# Antibody Fv edits against a YhbY family RNA-binding protein

Target, from a Candidatus Woesearchaeota archaeon: MQKENIDIQVGKNGITPSLIEEIKKHLRAKKDVKVKFLKSFIGDKDRREVAENLNAQLPKKGKLIGNTLMIKN

Starting Fv, numbered sequentially along each chain: VH: EVQLVESGGGLVQPGGSLRLSCAASGFTFSSSLIHWVRQAPGKGLEWVGWIYSDFDATNYADSVKGRFTISADTSKNTAYLQMNSLRAEDTAVYYCARFDDYYDDSSGKYIYDFYWGQGTLVTVSS VL: DIQMTQSPSSLSASVGDRVTITCRASQDIYKSLAWYQQKPGKAPKLLIYSASTLESGVPSRFSGSGSGTDFTLTISSLQPEDFATYYCQQFNSEPYTFGQGTKVEIK

The two are predicted to dock like this:
Amino acid sequence: MQKENIDIQVGKNGITPSLIEEIKKHLRAKKDVKVKFLKSFIGDKDRREVAENLNAQLPKKGKLIGNTLMIKN
Amino acid sequence: EVQLVESGGGLVQPGGSLRLSCAASGFTFSSSLIHWVRQAPGKGLEWVGWIYSDFDATNYADSVKGRFTISADTSKNTAYLQMNSLRAEDTAVYYCARFDDYYDDSSGKYIYDFYWGQGTLVTVSS
Amino acid sequence: DIQMTQSPSSLSASVGDRVTITCRASQDIYKSLAWYQQKPGKAPKLLIYSASTLESGVPSRFSGSGSGTDFTLTISSLQPEDFATYYCQQFNSEPYTFGQGTKVEIK
């Protein structure tokens, strides 16, 4: 069975505690996770700072490619 | 020692196809961002696309989208550029490169792993 | 797409001169910029990454500055081996575009 990628989008509501817990749930379930920062969220923000802040709150760190944090489990 | 070695260049007619190879060594291939960059004779550099094998993810410049496909064989540490529907303006030296820009938790720093292959020439001519 | 415009397209200078090359991005790229040196028949060689960080083994006469949209590569005292074409590249968003290049010729 091919390993499934979980796609999570971050829109105007931003990175909330419930979003972080959703990511953690998928990581505990041994899924790979893609977290895409939509334009409505990222706007004029520095995407590296955003990714660094999010990674600090996760048990598994992702690699930022473009506007997507790719978390390999 | 990091190495990237391109091969497979040559002469091809317009509308034809060619596959380039990029043999990599000295780094973890599947977790590295491997790029293709081209340079037409006497001209500047143009980014073509990348592959990230850990996610089977690719992306392409608009100029090649739909005609070029990037793939990899992680057991051989080799990336491929399949070029179809070739045009005269695709004539270039094709480089493979590692351009990785990521935060490394263990060192506490952003890491910039930028390495280039030697290039392989593709000529599209009648 | 983020367009990268280099200036000048070419220049001639003497050994020992201070040389300045600029690169302007069409959008904010923060510090996501690299500078390369390319000699004829060779692959580009990284000089500067993250706008201002000197790559290991690159002579200290090379320096980079800027953030946002305006970036500068400076060679403080030009040497004979510095004749080459110089490129900037942005890594903020795909496609990862290059400037058109600046050819530096030594008198």

Structures and outcomes were computed rather than measured, each effect coming from a comparison of predicted interfaces.

## Heavy-chain L33I and Y103E, light-chain Y30G

Set against the parent (the best design so far), this mutant was a far weaker predicted binder and was dropped. It could not be placed reliably. In the parent, heavy-chain Leu33 touched target Ile65, and light-chain Tyr30 hydrogen-bonded to the target backbone at Asp44 and Lys45. Heavy-chain Tyr103 lay against target Glu52, which might repel a glutamate.

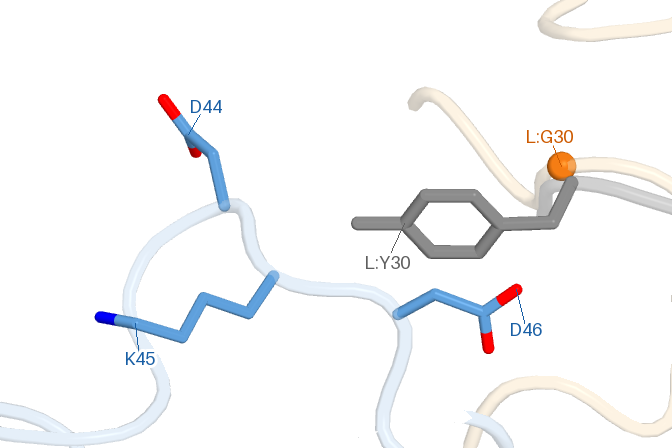
Light-chain Y30G, overlaid on the parent's pose near target Asp44, Lys45 and Asp46, with the old side chain gray, the new orange and the target blue. Here and below, any dashes link polar atoms that lie close in one sampled model; a bond that most other predictions lack is treated as absent in the text.

## Heavy-chain Y103F, light-chain F91Y

This pair was predicted to bind more loosely and was not kept. Heavy-chain Phe103 retained target Glu52 and reached Lys61, while light-chain Tyr91 added packing on target Arg48. Heavy-chain Phe55 lost target Asn5, but the contacts did not clearly explain the decline.

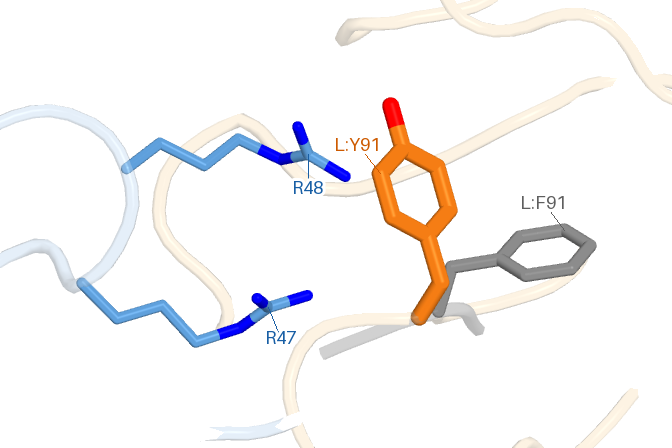
Light-chain F91Y with target Arg47 and Arg48.

## Heavy-chain S31Y and Y52H, light-chain F91Y

The prediction here was a large impairment, so the parent stayed. No dependable pose emerged. Heavy-chain Tyr52 had covered target Lys63, Ile65 and Met70, a largely greasy strand surface that a smaller, more polar histidine may suit poorly.

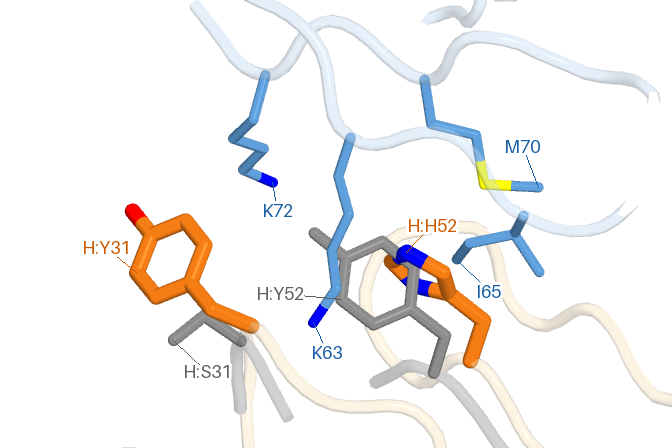
Heavy-chain S31Y and Y52H, overlaid on the parent's pose near target Lys63, Ile65 and Met70.

## Heavy-chain S32D and Y52R

This mutant was a far weaker predicted binder than the parent and was discarded. Its pose was also uncertain. Heavy-chain Ser32 had only grazed target Lys63, whereas arginine at 52 would replace a well-packed ring with positive charge beside that lysine.

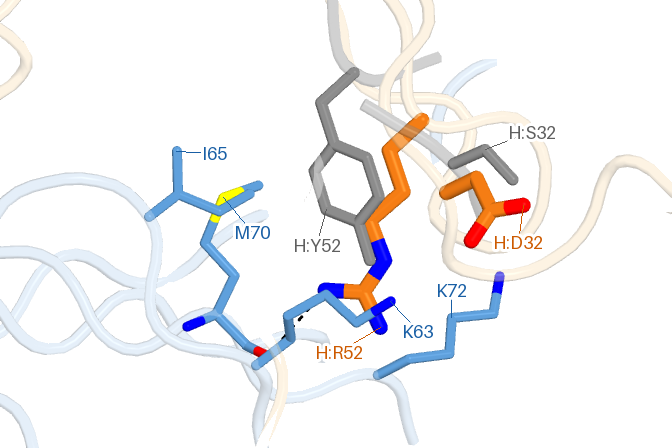
Heavy-chain Y52R and S32D with target Lys63, Ile65 and Met70.

## Heavy-chain Y102T and S107T

With these edits the Fv was predicted to bind more tightly, and it became the parent. Neither position made substantial contact before or after. However, heavy-chain Tyr103 gained target Asn55 and Lys61, and heavy-chain Lys109 reached target Glu52, suggesting that the CDR-H3 loop had settled differently.

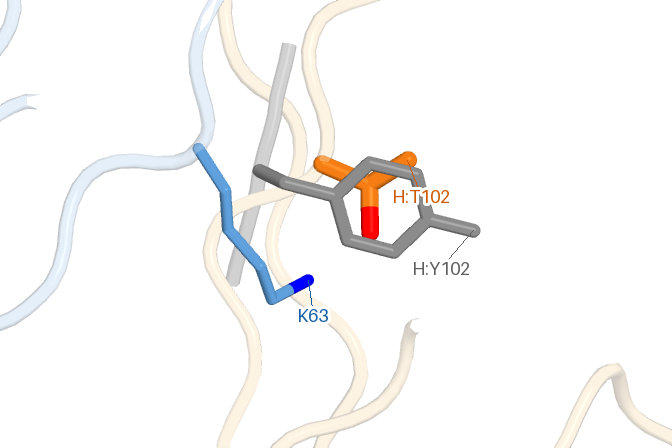
Heavy-chain Y102T with target Lys63.

## Heavy-chain Y103F, light-chain P95T

The modelled effect was an improvement, and both edits were carried forward. Heavy-chain Phe103 packed on target Glu52, Asn55 and Lys61 as tyrosine had, so the hydroxyl seemed dispensable. Light-chain Thr95 stayed off the target, but nearby Asn92 gained a hydrogen bond to target Arg47, perhaps because removing proline freed the loop.

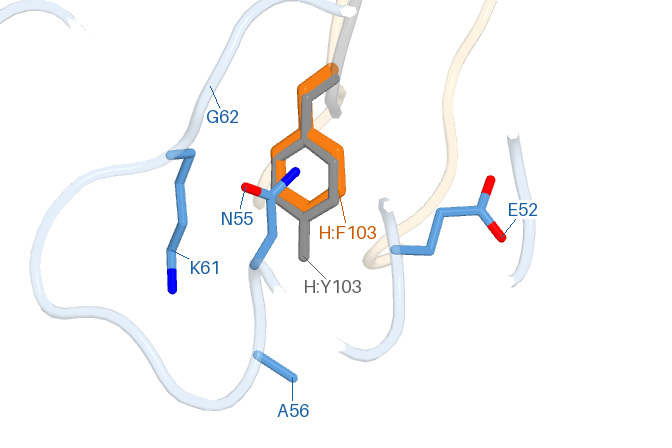
Heavy-chain Y103F with target Glu52, Asn55 and Lys61.

## Heavy-chain D54Y and D101E

This mutant was a roughly equivalent predicted binder, and the parent stood. Heavy-chain Tyr54 still touched target Lys72 but lost the backbone hydrogen bond. Heavy-chain Glu101 preserved the salt bridges to target Arg47 and Arg48, while giving up a backbone bond to Lys63. Gains and losses elsewhere may have balanced.

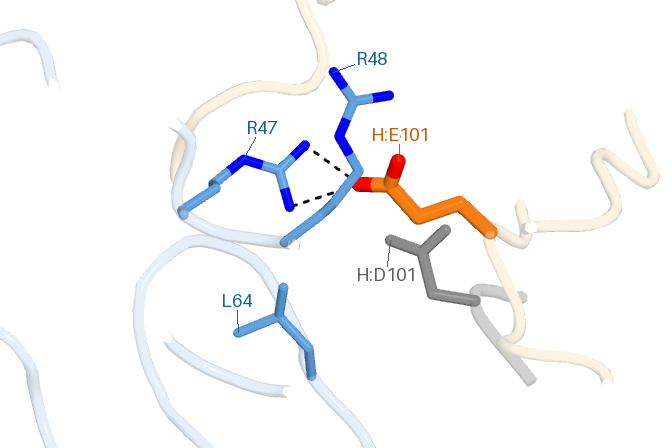
Heavy-chain D101E with target Arg47, Arg48 and Leu64.

## Heavy-chain F99M, light-chain F91Y

These edits were predicted to bind about as well as the parent and were not adopted. Heavy-chain position 99 remained out of contact. Light-chain Tyr91 traded a backbone hydrogen bond to target Arg47 for packing and hydrogen bonding with Arg48.

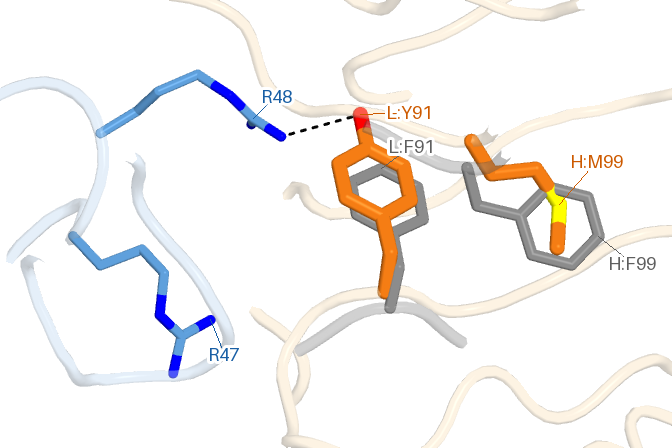
Light-chain F91Y and heavy-chain F99M with target Arg47 and Arg48.

## Heavy-chain F55G, light-chain Y30R and F91Y

The computed result was a large impairment, leaving the parent in place. Heavy-chain Phe55 had packed against target Asn5, Asp32, Lys34, Met70, Ile71 and Lys72, and glycine held none of them. That loss probably outweighed the contacts light-chain Arg30 made with target Asp44, Lys45 and Asp46.

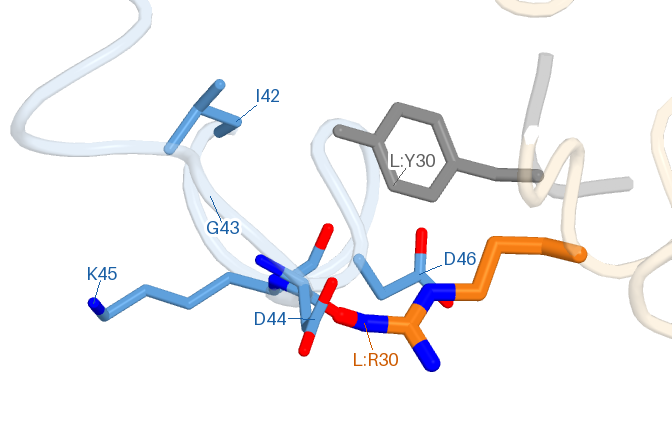
Light-chain Y30R with the target stretch from Ile42 to Asp46.

## Heavy-chain Y52D, light-chain Y30W

Against the parent, this was a far weaker predicted binder, and it was rejected. Heavy-chain Asp52 formed a salt bridge with target Lys63 but abandoned Ile65 and Met70, and heavy-chain Asp100 lost its own bridge to that lysine. Charge seemed a poor substitute for packing, although light-chain Trp30 also lost a hydrogen bond to target Gly43.

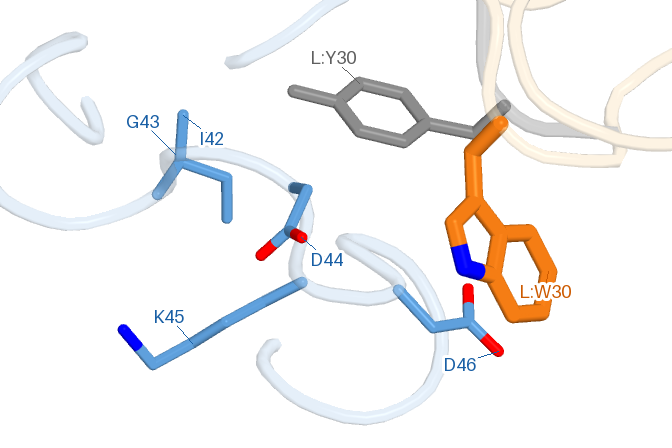
Light-chain Y30W with target Gly43, Asp44 and Asp46.

## Heavy-chain I111Y and D113S, light-chain F91E

This combination was predicted to bind more tightly and became the parent. Light-chain Glu91 replaced a backbone hydrogen bond to target Arg47 with salt bridges to both Arg47 and Arg48. An acid plausibly suited this basic helix, but the heavy-chain edits, though out of contact, could also have contributed.

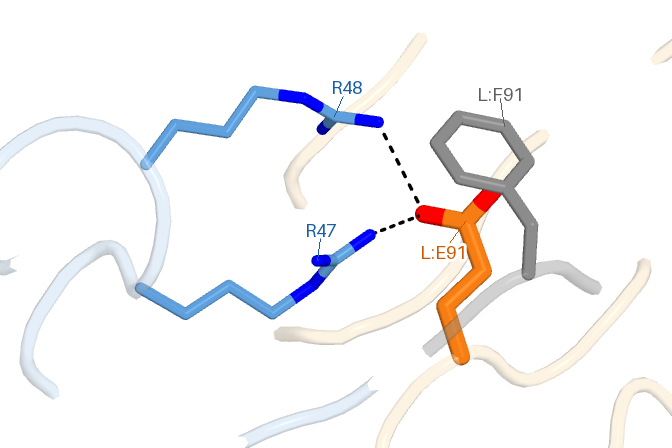
Light-chain F91E with target Arg47 and Arg48.

## Light-chain S50F and S93K

The predicted effect was about neutral, so neither edit was kept. Light-chain Phe50 rested on target Arg48, which serine had only brushed, and light-chain Lys93 remained marginal to target Gly66. Meanwhile, heavy-chain Phe103 lost target Glu52 and heavy-chain Asp105 lost target Lys61, perhaps offsetting the gain.

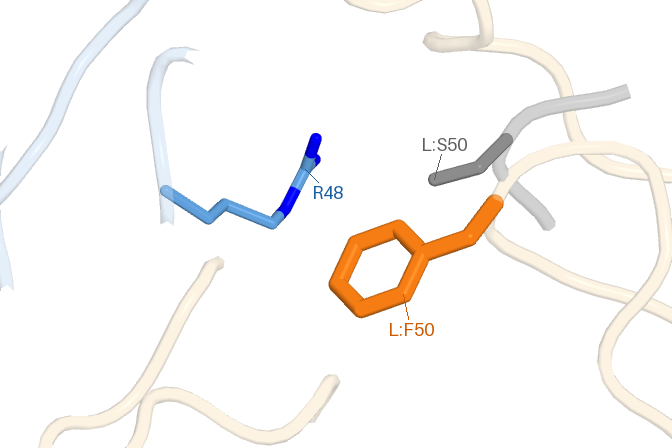
Light-chain S50F with target Arg48, the parent overlaid on the mutant's pose.

## Heavy-chain D101E and Y110W, light-chain Y30F

This mutant was a weaker predicted binder than the parent and was dropped. Heavy-chain Tyr110 had packed on target Ala51, Glu52 and Leu64 and hydrogen-bonded to Asn55 and the Gly62 backbone. Tryptophan, bulkier and without a hydroxyl, lost the Asn55 and Gly62 bonds. Heavy-chain Glu101 again lost target Lys63, and light-chain Phe30 shifted to target Lys45 and Asp46.

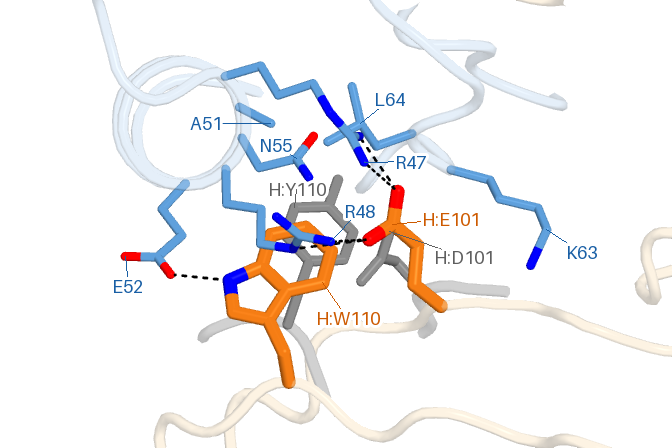
Heavy-chain Y110W and D101E with target Arg47, Arg48, Glu52, Asn55 and Leu64.

## Heavy-chain S32G and D101G, light-chain Y96F

These edits were predicted to bind far more loosely, and the parent remained. Heavy-chain Gly101 kept the backbone bond to target Lys63 but had no carboxylate for Arg47 and Arg48, a likely cost. Light-chain Phe96 also lost tyrosine's contact with target Ile65.

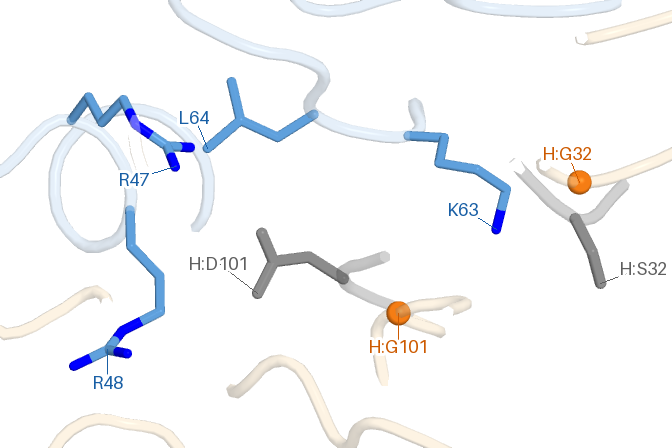
Heavy-chain D101G and S32G with target Arg47, Arg48 and Lys63.

## Heavy-chain F55Y and Y110W

The model indicated a large impairment, and the pair was discarded. Heavy-chain Tyr55 gained a hydrogen bond to the target's Lys34 backbone but lost Asn5 and Lys72. Heavy-chain Trp110 packed widely, yet again missed target Asn55 and Gly62. Both positions may be sensitive to extra bulk, though their effects were not separated.

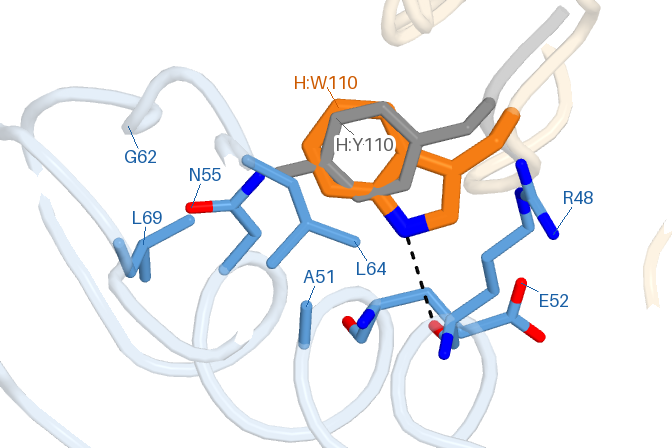
Heavy-chain Y110W with target Arg48, Ala51, Glu52, Asn55, Gly62 and Leu64.

## Heavy-chain Y110K, light-chain E91Q

Compared with the parent, this mutant was a far weaker predicted binder and was not kept. Heavy-chain Lys110 merely grazed target Glu52, losing tyrosine's packing and hydrogen bonds. Neutral light-chain Gln91 exchanged the salt bridges for a backbone bond to target Arg48. Either loss could have mattered.

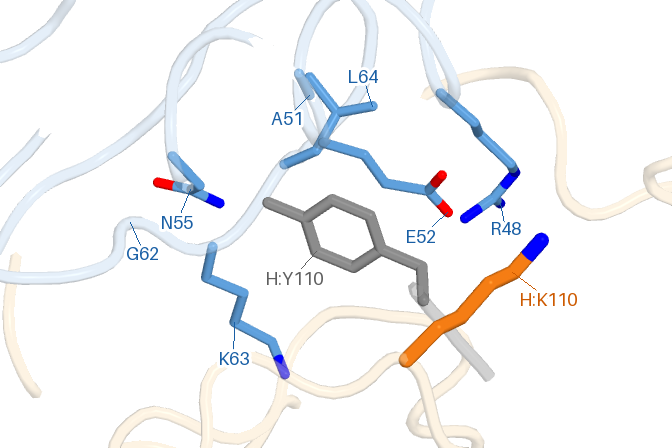
Heavy-chain Y110K with target Ala51, Glu52, Asn55, Gly62 and Leu64.

## Heavy-chain D101E and F103R

This pair was predicted to bind far more loosely and was rejected. Heavy-chain Arg103 left the target patch of Glu52, Asn55 and Lys61, and heavy-chain Glu101 lost target Arg47 and Lys63. Since D101E had appeared in an earlier neutral mutant, losing the ring was the likelier cause.

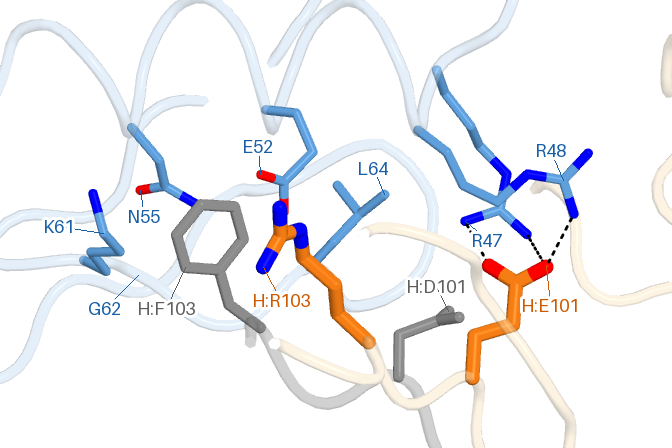
Heavy-chain D101E and F103R with target Arg47, Arg48, Glu52, Asn55 and Lys61.

## Heavy-chain T102V, light-chain Y30K

The predicted outcome was essentially a wash, and the parent was retained. Heavy-chain Val102, like threonine, only skimmed target Lys63. Light-chain Lys30 lost target Ile42 but kept Gly43 and Asp44 and hydrogen-bonded to the Gly43 backbone, suggesting that a ring was not essential there.

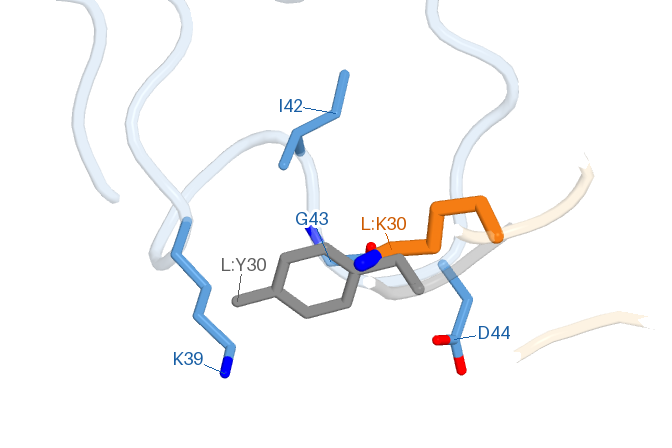
Light-chain Y30K with target Ile42, Gly43 and Asp44.

## Final design and target preferences

The best design carried heavy-chain Y102T, Y103F, S107T, I111Y and D113S with light-chain F91E and P95T. It was predicted to bind far better than the starting Fv, with a confidently modelled interface.

Final sequence: VH: EVQLVESGGGLVQPGGSLRLSCAASGFTFSSSLIHWVRQAPGKGLEWVGWIYSDFDATNYADSVKGRFTISADTSKNTAYLQMNSLRAEDTAVYYCARFDDTFDDSTGKYYYSFYWGQGTLVTVSS VL: DIQMTQSPSSLSASVGDRVTITCRASQDIYKSLAWYQQKPGKAPKLLIYSASTLESGVPSRFSGSGSGTDFTLTISSLQPEDFATYYCQQENSETYTFGQGTKVEIK

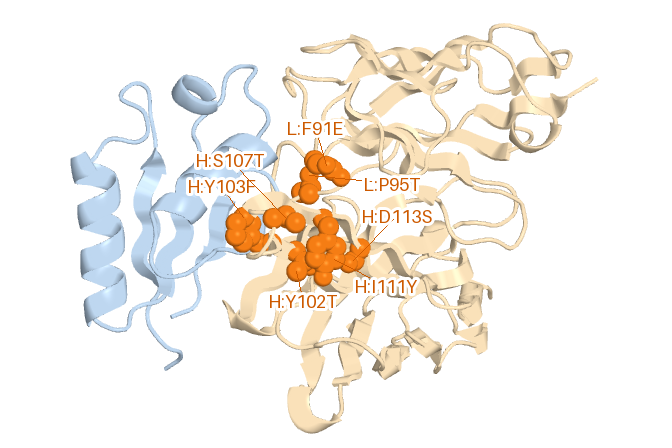
The final complex, with the target pale blue, the binder pale orange and changed side chains as orange spheres.

The predictions favored acids facing the target's basic residues: light-chain Glu91 and heavy-chain Asp101 for Arg47 and Arg48, and heavy-chain Asp100 for Lys63. On the target's strands, they favored aromatic packing, with heavy-chain Trp50 and Tyr52 and light-chain Tyr96 over Ile65, and heavy-chain Phe55 between Lys34 and Met70. Near target Glu52 and Asn55, they favored a ring at heavy-chain 103 and tyrosine, which both packed and hydrogen-bonded, at heavy-chain 110.

Because edits came in groups, individual effects remained inferences. Still, the predictions argued against charged residues at heavy-chain 52, 103 or 110, replacing heavy-chain Phe55 or Tyr110, and removing the acids that met the target's arginines.